The target is DNA polymerase III PolC-type from Corynebacterium.

Target sequence: MLLDALRYHLDGATSGVDPRLELQPATSVAGSGKRKVGKYVPSLSELLCDEYVCVDFETANRVGGASACQVALVKVRGCEVVDELCTFLRPPEEHIAFEFSHIHGIYRGDVEDAPSWFDIADAVVEFVGDAPVYAHNATFDASVWRGLDRYYFTGTFPERMYCTGRLSRRMLPELVDHRLPTVASYCAPGFVLNHHRADSDALACAHIVAHLQRDRSLHAMLAP

Starting minibinder: GRRRPDFSRWQREVIEVDGRRYEVYWVERKGEIFGYAEVPVDEDALRVVEAILDDLVRRLRERVPEFFEGVRIEVSARLVERGELKILVRRQ

The two are predicted to dock like this:
Amino acid sequence: MLLDALRYHLDGATSGVDPRLELQPATSVAGSGKRKVGKYVPSLSELLCDEYVCVDFETANRVGGASACQVALVKVRGCEVVDELCTFLRPPEEHIAFEFSHIHGIYRGDVEDAPSWFDIADAVVEFVGDAPVYAHNATFDASVWRGLDRYYFTGTFPERMYCTGRLSRRMLPELVDHRLPTVASYCAPGFVLNHHRADSDALACAHIVAHLQRDRSLHAMLAP
Amino acid sequence: GRRRPDFSRWQREVIEVDGRRYEVYWVERKGEIFGYAEVPVDEDALRVVEAILDDLVRRLRERVPEFFEGVRIEVSARLVERGELKILVRRQ
């Protein structure tokens, strides 16, 4: 009989020991590979999904990840915003130093009574469902989201994540740049962006995706 | 924050260690299992955590045997100073 063992570690406990228990199954099984489409760029068929979510994170400091202090999720169906989840997040004490308040206007006092990421993890998973998730800088937001999951052991990261910045570079190459204000101004000229506010930035991404879905003249820029 | 998480969608185990009962919650999410318990942070904490992890995995093998079929399992745990024990059971 093979001896099963568990691997674990303790963090922040007075015992401080990282004991090991190993499980040794007879064979490891590689799952089918997940496709990583173009560094966060959807195919046309993925772009045209009727339902999607847009995300934006703000972080308290340059640690990123577990220092997230605000999240906004915006759900779109049929090119209309149908739901929104926006909340402050209380970072853990070791990550609650605020270094970016001058950018996003969030201070430690704003998050004192806020839920942690662990507290909202089920709501996040339910909100996202199986929908693709967009962020304007998906590299940053994916890093934050994975960092939250790593710190809190929450498993909330979406199966599909895409970048409106990269998408717009491919579909709107003529713009002077592809920063969020530029792309949002082009795609949704009546939308007033309050940049560096998670709710406003996530909503801007929602408008960008909706524009790219509706303008069929742009679809040849993406692989089928 | 400071409130207890909502475990209404999680499974619940009651695990006994040295005559004390621990409520251990768990959920399967995207092919991994996540667990939570409250364990006082004192000189016995490591031993209690090890006992909880051993008992939880034994129960999980009964509750979700297909999760363990043909794979290696890694269990990670984190106990913070507030006594929150967080558990990750991952297939490799």
């Amino acid at each position: 009989m093979l001896l099963d063992a568990l691997r674990y570690h303790l963090d922040g406990a007075t015992s401080g020991v990282d004991p090991r228990l190993e499980l040794q199954p007879a064979t490891s099984v590689a799952g089918s590979g997940k496709r990583k489409v173009g560094k966060y760029v959807p195919s046309l068929s993925e772009l045209l999904c009727d339902e999607y979510v847009c995300v934006d994170f703000e972080t308290a400091n340059r640690v990123g990840g577990a220092s997230a202090c605000q999240v906004a999720l915006v759900k779109v169906r049929g090119c209309e915003v149908v739901d929104e989840l926006c909340t402050f997040l209380r970072p853990p004490e070791e990550h609650i130093a605020f270094e970016f308040s001058h950018i996003h206007g969030i201070y430690r006092g704003d998050v004192e009574d806020a839920p942690s990421w662990f507290d909202i993890a089920d709501a996040v998973v339910e909100f996202v469902g199986d929908a693709p998730v967009y962020a304007h800088n998906a590299t940053f937001d994916a890093s934050v989201w994975r960092g939250l999951d790593r710190y809190y052991f929450t498993g909330t990261f979406p199966e599909r994540m895409y970048c409106t910045g990269r998408l717009s570079r491919r579909m709107l190459p003529e713009l002077v740049d592809h920063r969020l204000p530029t792309v949002a101004s082009y795609c949704a000229p009546g939308f007033v962006l309050n940049h560096h506010r998670a709710d406003s930035d996530a909503l801007a991404c929602a408008h960008i995706v909706a524009h790219l879905q509706r303008d069929r003249s742009l679809h040849a820029m993406l692989a089928p | 924050g400071r409130r207890r998480p909502d475990f209404s969608r999680w499974q619940r185990e009651v695990i006994e260690v040295d005559g004390r009962r621990y409520e251990v919650y768990w959920v399967e999410r995207k092919g991994e299992i996540f667990g939570y318990a409250e364990v006082p942070v004192d000189e016995d904490a490591l031993r209690v955590v090890e006992a909880i992890l051993d008992d939880l995995v034994r129960r999980l093998r009964e509750r979700v045997p297909e999760f363990f079929e043909g794979v290696r399992i890694e269990v990670s745990a984190r106990l913070v100073e507030r006594g929150e024990l967080k558990i990750l059971v991952r297939r490799q």

None of these binders has been made or tested, so every structure and binding effect is a computed prediction.

Q: The binder's loop residue V71 only grazes target P25 and T27. Does V71W enhance binding?

A: No, predicted binding is about the same, so the starting binder remains the working design. The pose shifts and W71 just brushes target G12. Binder V57 and I73 replace L46 against target L10, apparently an even trade.

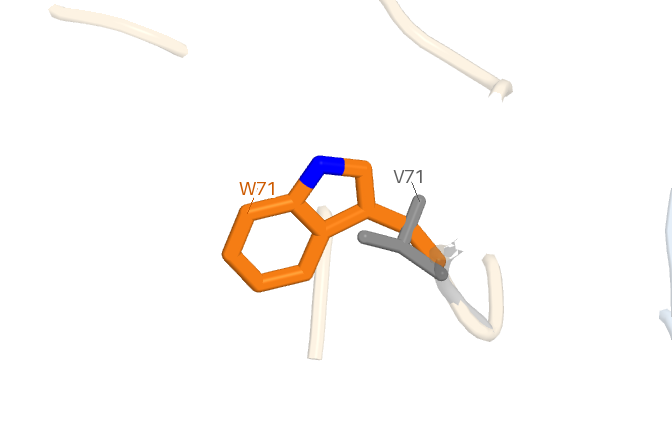
V71W, with the old binder laid onto the new pose, the old side chain gray and the new one orange; target residues, blue elsewhere, are too distant to draw. In every panel, a dashed line is a polar contact in that particular model; the text goes by what most predictions agree on, which may be fewer bonds.

Q: Binder K30 hydrogen-bonds from a loop to the backbone of target F157, while F34 in strand 3 rests on target F153, T154 and G155. Would you expect K30R+F34D to destabilise the complex?

A: Yes, severely, by prediction, and no reliable pose emerges. Replacing a packed aromatic ring with a charge is the likelier culprit, though neither mutation is tried alone.

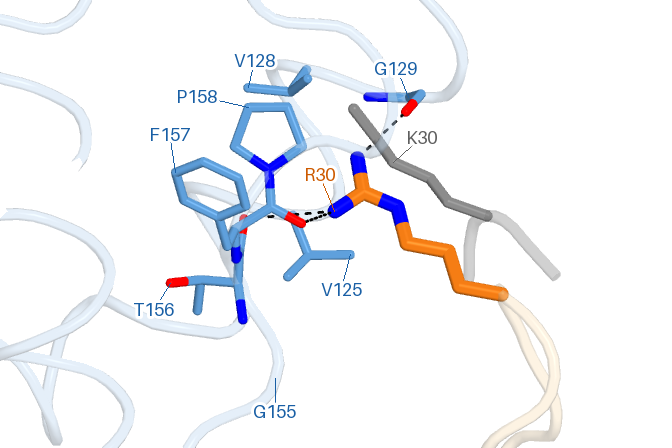
K30R, with target V125, G155, T156 and F157.

Q: K30E+A77Y reverses that lysine's charge and enlarges a strand 4 alanine that skims target H9, L10 and F153. Does this variant bind more tightly or more loosely?

A: Far more loosely, the prediction says, with no dependable placement. Glutamate cannot donate lysine's hydrogen bond and tyrosine may crowd the interface, so either could be responsible.

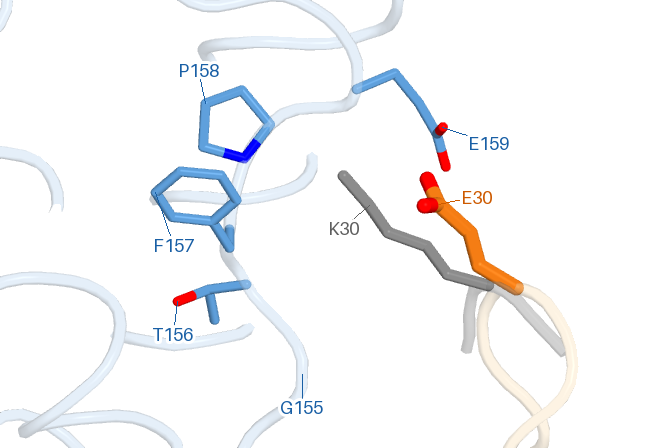
K30E laid onto the earlier pose, with target T156, F157 and E159.

Q: Binder P5, in a loop, touches target F118, and S76 in strand 4 touches target F153. Does P5R+S76L affect binding?

A: It seems to: predicted binding improves, and this becomes the working design. R5 keeps its contact and adds a salt bridge to target D119, while L76 lies against target R7 and F153. The pose shifts, bringing strand 4 against target Y8, H9 and L10. Both charge pairing and a greasier side chain may contribute.

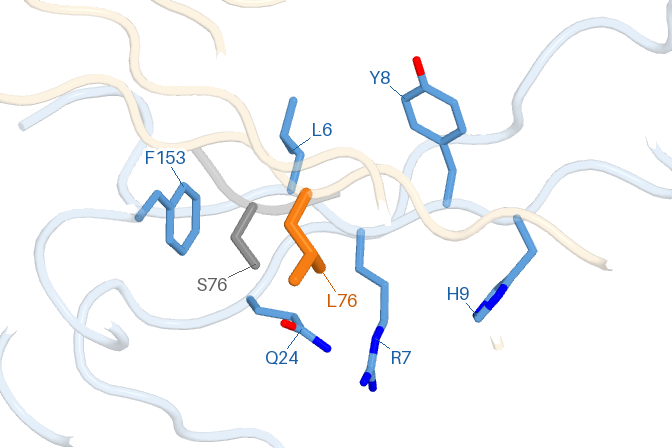
S76L, with target R7, H9 and F153.

Q: In the binder's first loop, R3 has no lasting partner and R9 forms a salt bridge with target E126. If we swap in R3A+R9N, does the binder hold on differently?

A: Yes, its predicted hold weakens. A3 now touches target D119, but the shorter, neutral N9 loses the salt bridge, which is the probable cost.

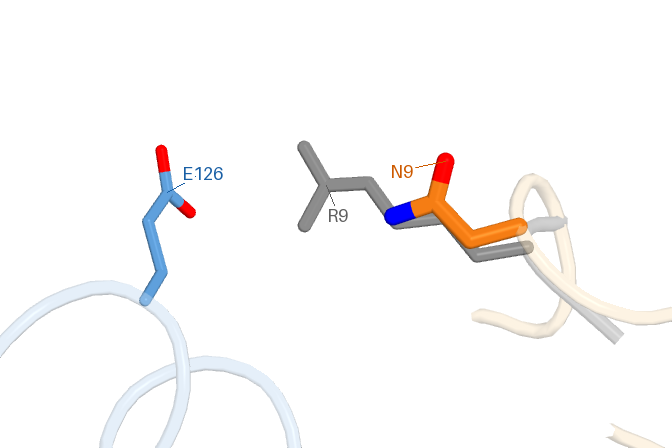
R9N, with target E126.

Q: Binder loop residue E69 makes no stable contact. R78 in strand 4 lies against target A26, Y151 and F153, hydrogen-bonding to the backbones of the first two. Which way does E69D+R78Q move binding?

A: Downward: modelled binding deteriorates. D69 stays unengaged and Q78 only brushes target Y151 and F153, suggesting glutamine lacks arginine's reach.

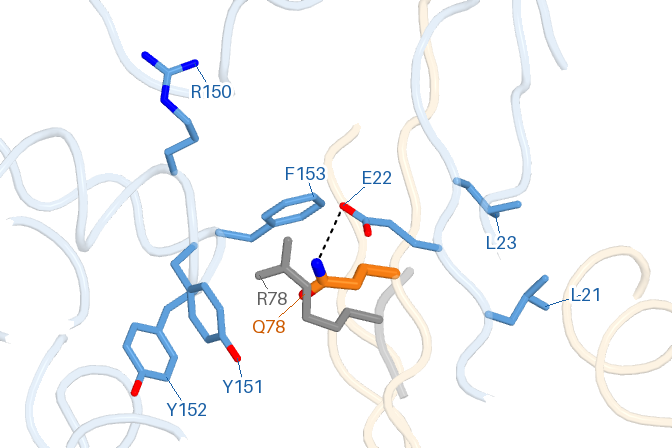
R78Q, with target R150, Y151 and F153.

Q: Binder V27 in strand 2 has no regular target contact, and K86 in strand 5 leans on target F118 and F153. Does V27R+K86F enhance binding?

A: Yes, the predicted gain is large, and both mutations carry forward. R27 forms a salt bridge with target D122, F86 nestles against target F118 and Y152, and binder V80 meets target Y151. A cation beside an acid and a ring among aromatics both make sense, but their shares cannot be separated.

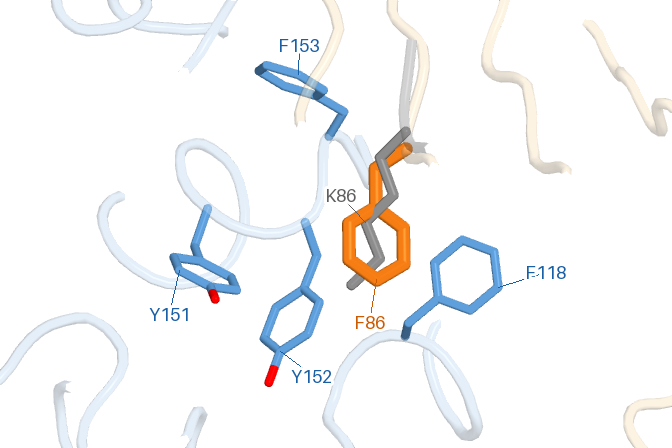
K86F, with target F118, Y151, Y152 and F153.

Q: Binder E74 in strand 4 touches target H9 and pairs its charge with target R7. Would you expect E74N to destabilise the complex?

A: No, computed stability stays about level, and the working design stands. N74 loses the salt bridge and merely grazes target A5. Possibly compensating, target R7 gains a backbone hydrogen bond with binder V75 and escapes the like charge of binder R90.

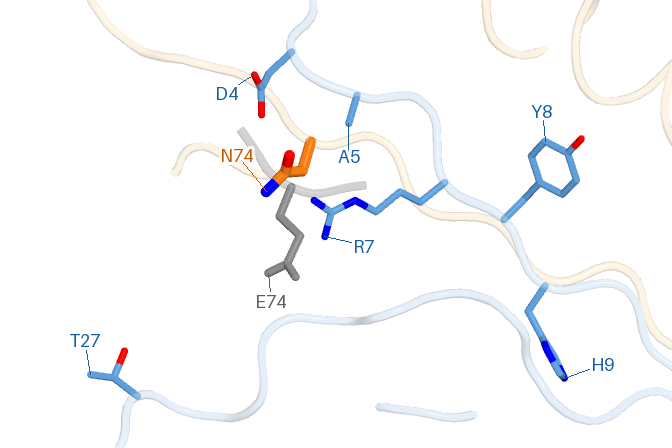
E74N, with target A5, R7 and H9.

Q: Binder L76 rests on target R7 and F153, and R90 in strand 5 sits near that same arginine. Does L76W+R90Y bind more tightly or more loosely?

A: Neither; it is predicted to bind about as well and is set aside. In a shifted pose, W76 meets target H9 and F153, while Y90 finds no steady partner. Any relief from charge repulsion may be offset by lost packing at target V125 and L10.

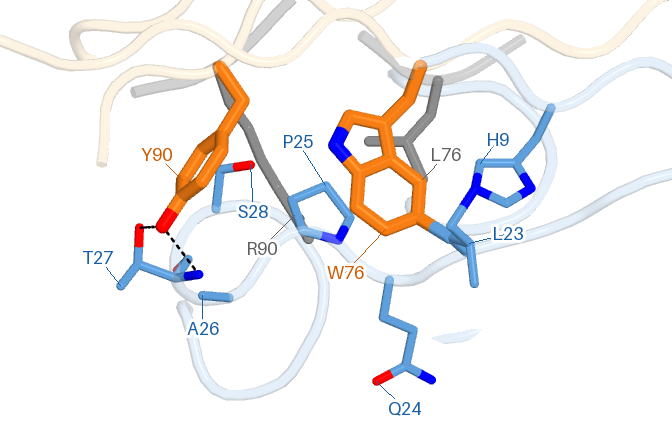
L76W+R90Y, with target H9 and L23 through S28.

Q: Binder loop residue V41 has no persistent contact, while L79 in strand 4 sits against target L3. Does V41I+L79F affect binding?

A: It doesn't appear to in the prediction, so neither is kept. I41 remains idle and F79 only skims target M1 through D4. Some packing elsewhere disappears too, so the contacts don't explain the tie.

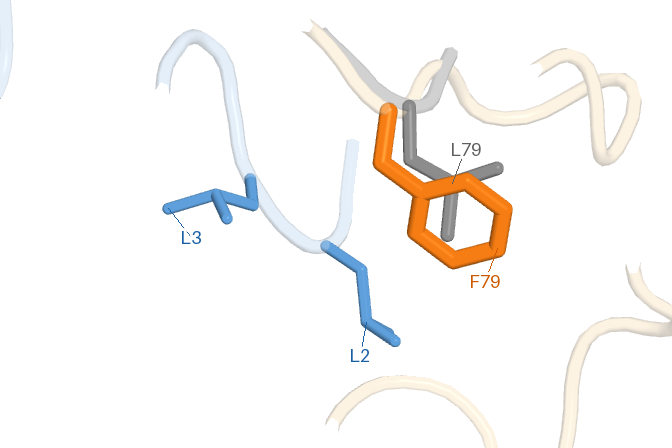
L79F, with target L2 and L3.

Q: Binder V75 in strand 4 lies against target Y8, and their backbones share a hydrogen bond. With V75M swapped in, does the binder hold on differently?

A: Not really; the modelled hold is similar, and valine stays. M75 loses the packing but retains the backbone bond, which may matter more.

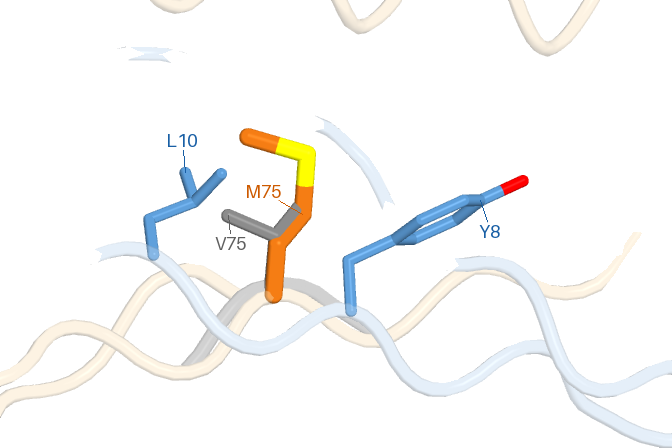
V75M, with target Y8 and L10.

Q: Binder E74 engages target R7 and H9, while A77 pairs backbones with target L6. In which direction does E74I+A77M take binding?

A: No real change is predicted, and the variant is dropped. I74 keeps touching H9 but forfeits the salt bridge, while M77 keeps its backbone bond and adds packing against L6. Gains and losses plausibly cancel.

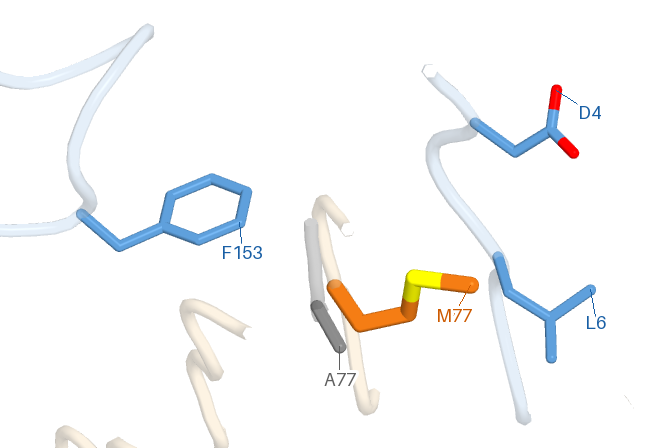
A77M, with target D4, L6 and F153.

Q: Binder L88 in strand 5 rests against target F153. Does L88W enhance binding?

A: Yes, predicted binding improves, and W88 joins the working design. It meets the same phenylalanine, probably covering it better with its broad ring. Binder K30 also gains a hydrogen bond to the backbone of target T156, and binder V41 reaches target M1.

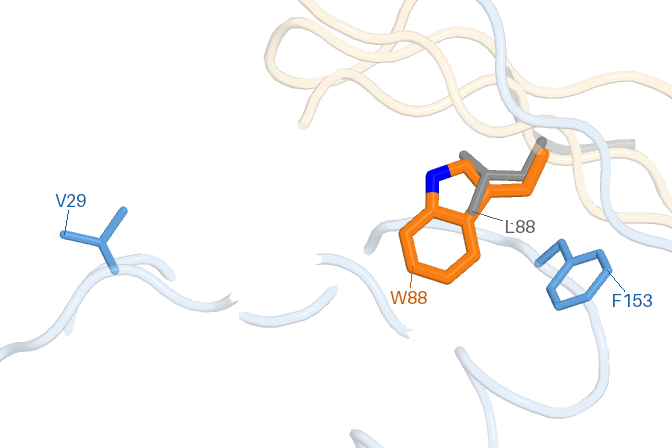
L88W, with target V29 and F153.

Q: Binder K30 now bonds to the backbones of target T156 and F157, and V80 in strand 4 touches target L2 and Y151. Would you expect K30M+V80Q to destabilise the complex?

A: Yes, the complex is predicted to be less stable. M30 lies against target V125 and T156 but cannot donate lysine's hydrogen bonds, a likely cost. Q80 gains a hydrogen bond to target Y151 but leaves L2, so it may share the blame.

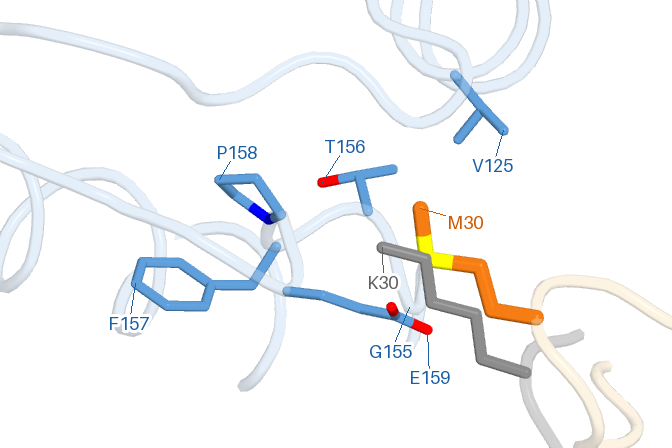
K30M, with target V125, T156 and F157.

Q: Binder R29 in strand 2 pairs with target D122, touches V125 and bonds to the T154 backbone. Binder R78 pairs with target D4, touches Y151 and F153, and bonds to the R150 and Y151 backbones. Does R29K+R78M bind more tightly or more loosely?

A: Much more loosely, by prediction. K29 keeps only its salt bridge, and M78 offers only packing, against target A5 and Y151. Binder W10, K30 and F34 lose contacts as well. Arginine's branched, hydrogen-bonding tip seems hard to replace at one or both positions.

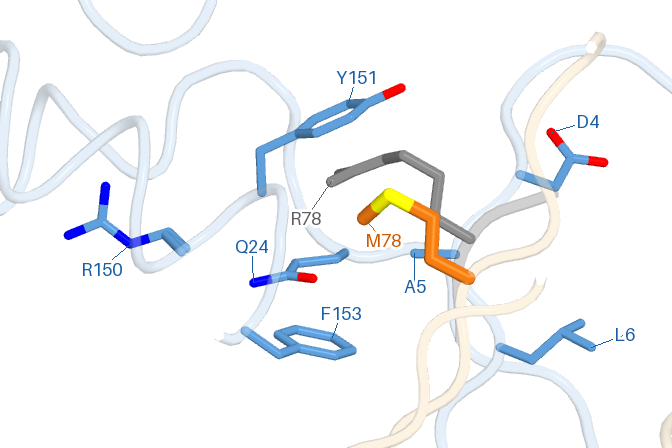
R78M, with target D4, A5, R150 and Y151.

Q: Binder D54 in helix 1 touches target V17, and V75 sits alongside target Y8. Does D54Y+V75D affect binding?

A: It seems to: predicted binding weakens sharply, leaving no trustworthy pose. Position 75 accepts methionine, but burying a charge there may disrupt the strand pairing. The bulky Y54 could also interfere.

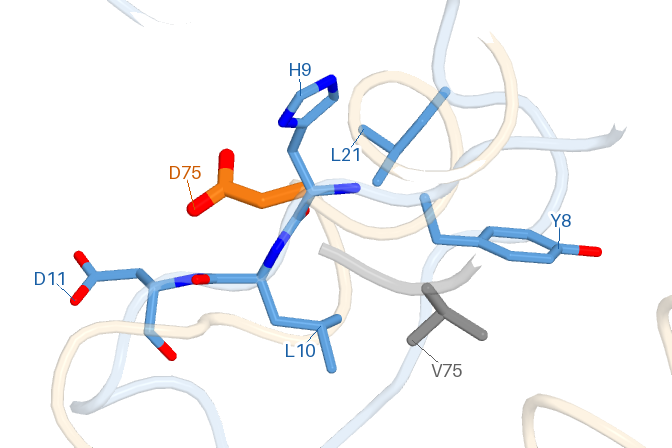
V75D laid onto the earlier pose, with target Y8, H9 and L10.

The best design overall is P5R+V27R+S76L+K86F+L88W, predicted to bind far better than the start, with a confidently modelled interface.

Final sequence: GRRRRDFSRWQREVIEVDGRRYEVYWRERKGEIFGYAEVPVDEDALRVVEAILDDLVRRLRERVPEFFEGVRIEVLARLVERGELFIWVRRQ

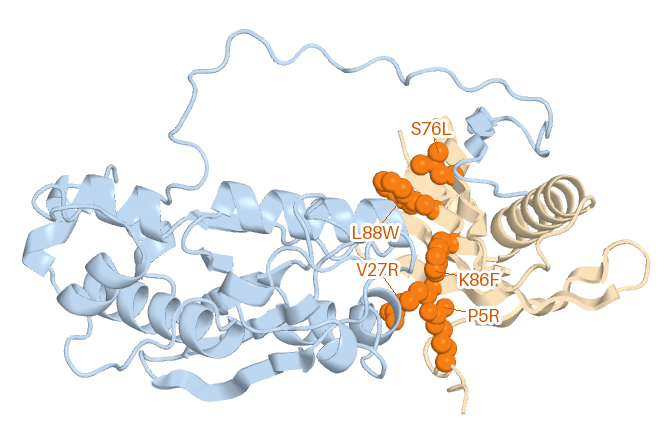
The final complex, with the target pale blue, the binder pale orange and the mutated side chains as orange spheres.

The predictions favor a binder that covers the target's aromatic residues F118, Y152 and F153 with hydrophobic side chains, here F34, L76, F86 and W88. Only W88's benefit is shown in isolation. They also favor arginines at binder positions 5, 9, 27, 29 and 78, facing the target's acidic D119, E126, D122 and D4. Binder R29, K30 and R78 should stay long and able to donate hydrogen bonds to the target's backbone.

Binder strand 4 should keep its backbone pairing with target L6, Y8 and L10, although positions 74, 75 and 79 tolerate some uncharged substitutions. Judging from the paired mutations, avoid acids at binder positions 30, 34 and 75, neutral replacements for R9, K30 or R78, and possibly tyrosine at 54 or 77.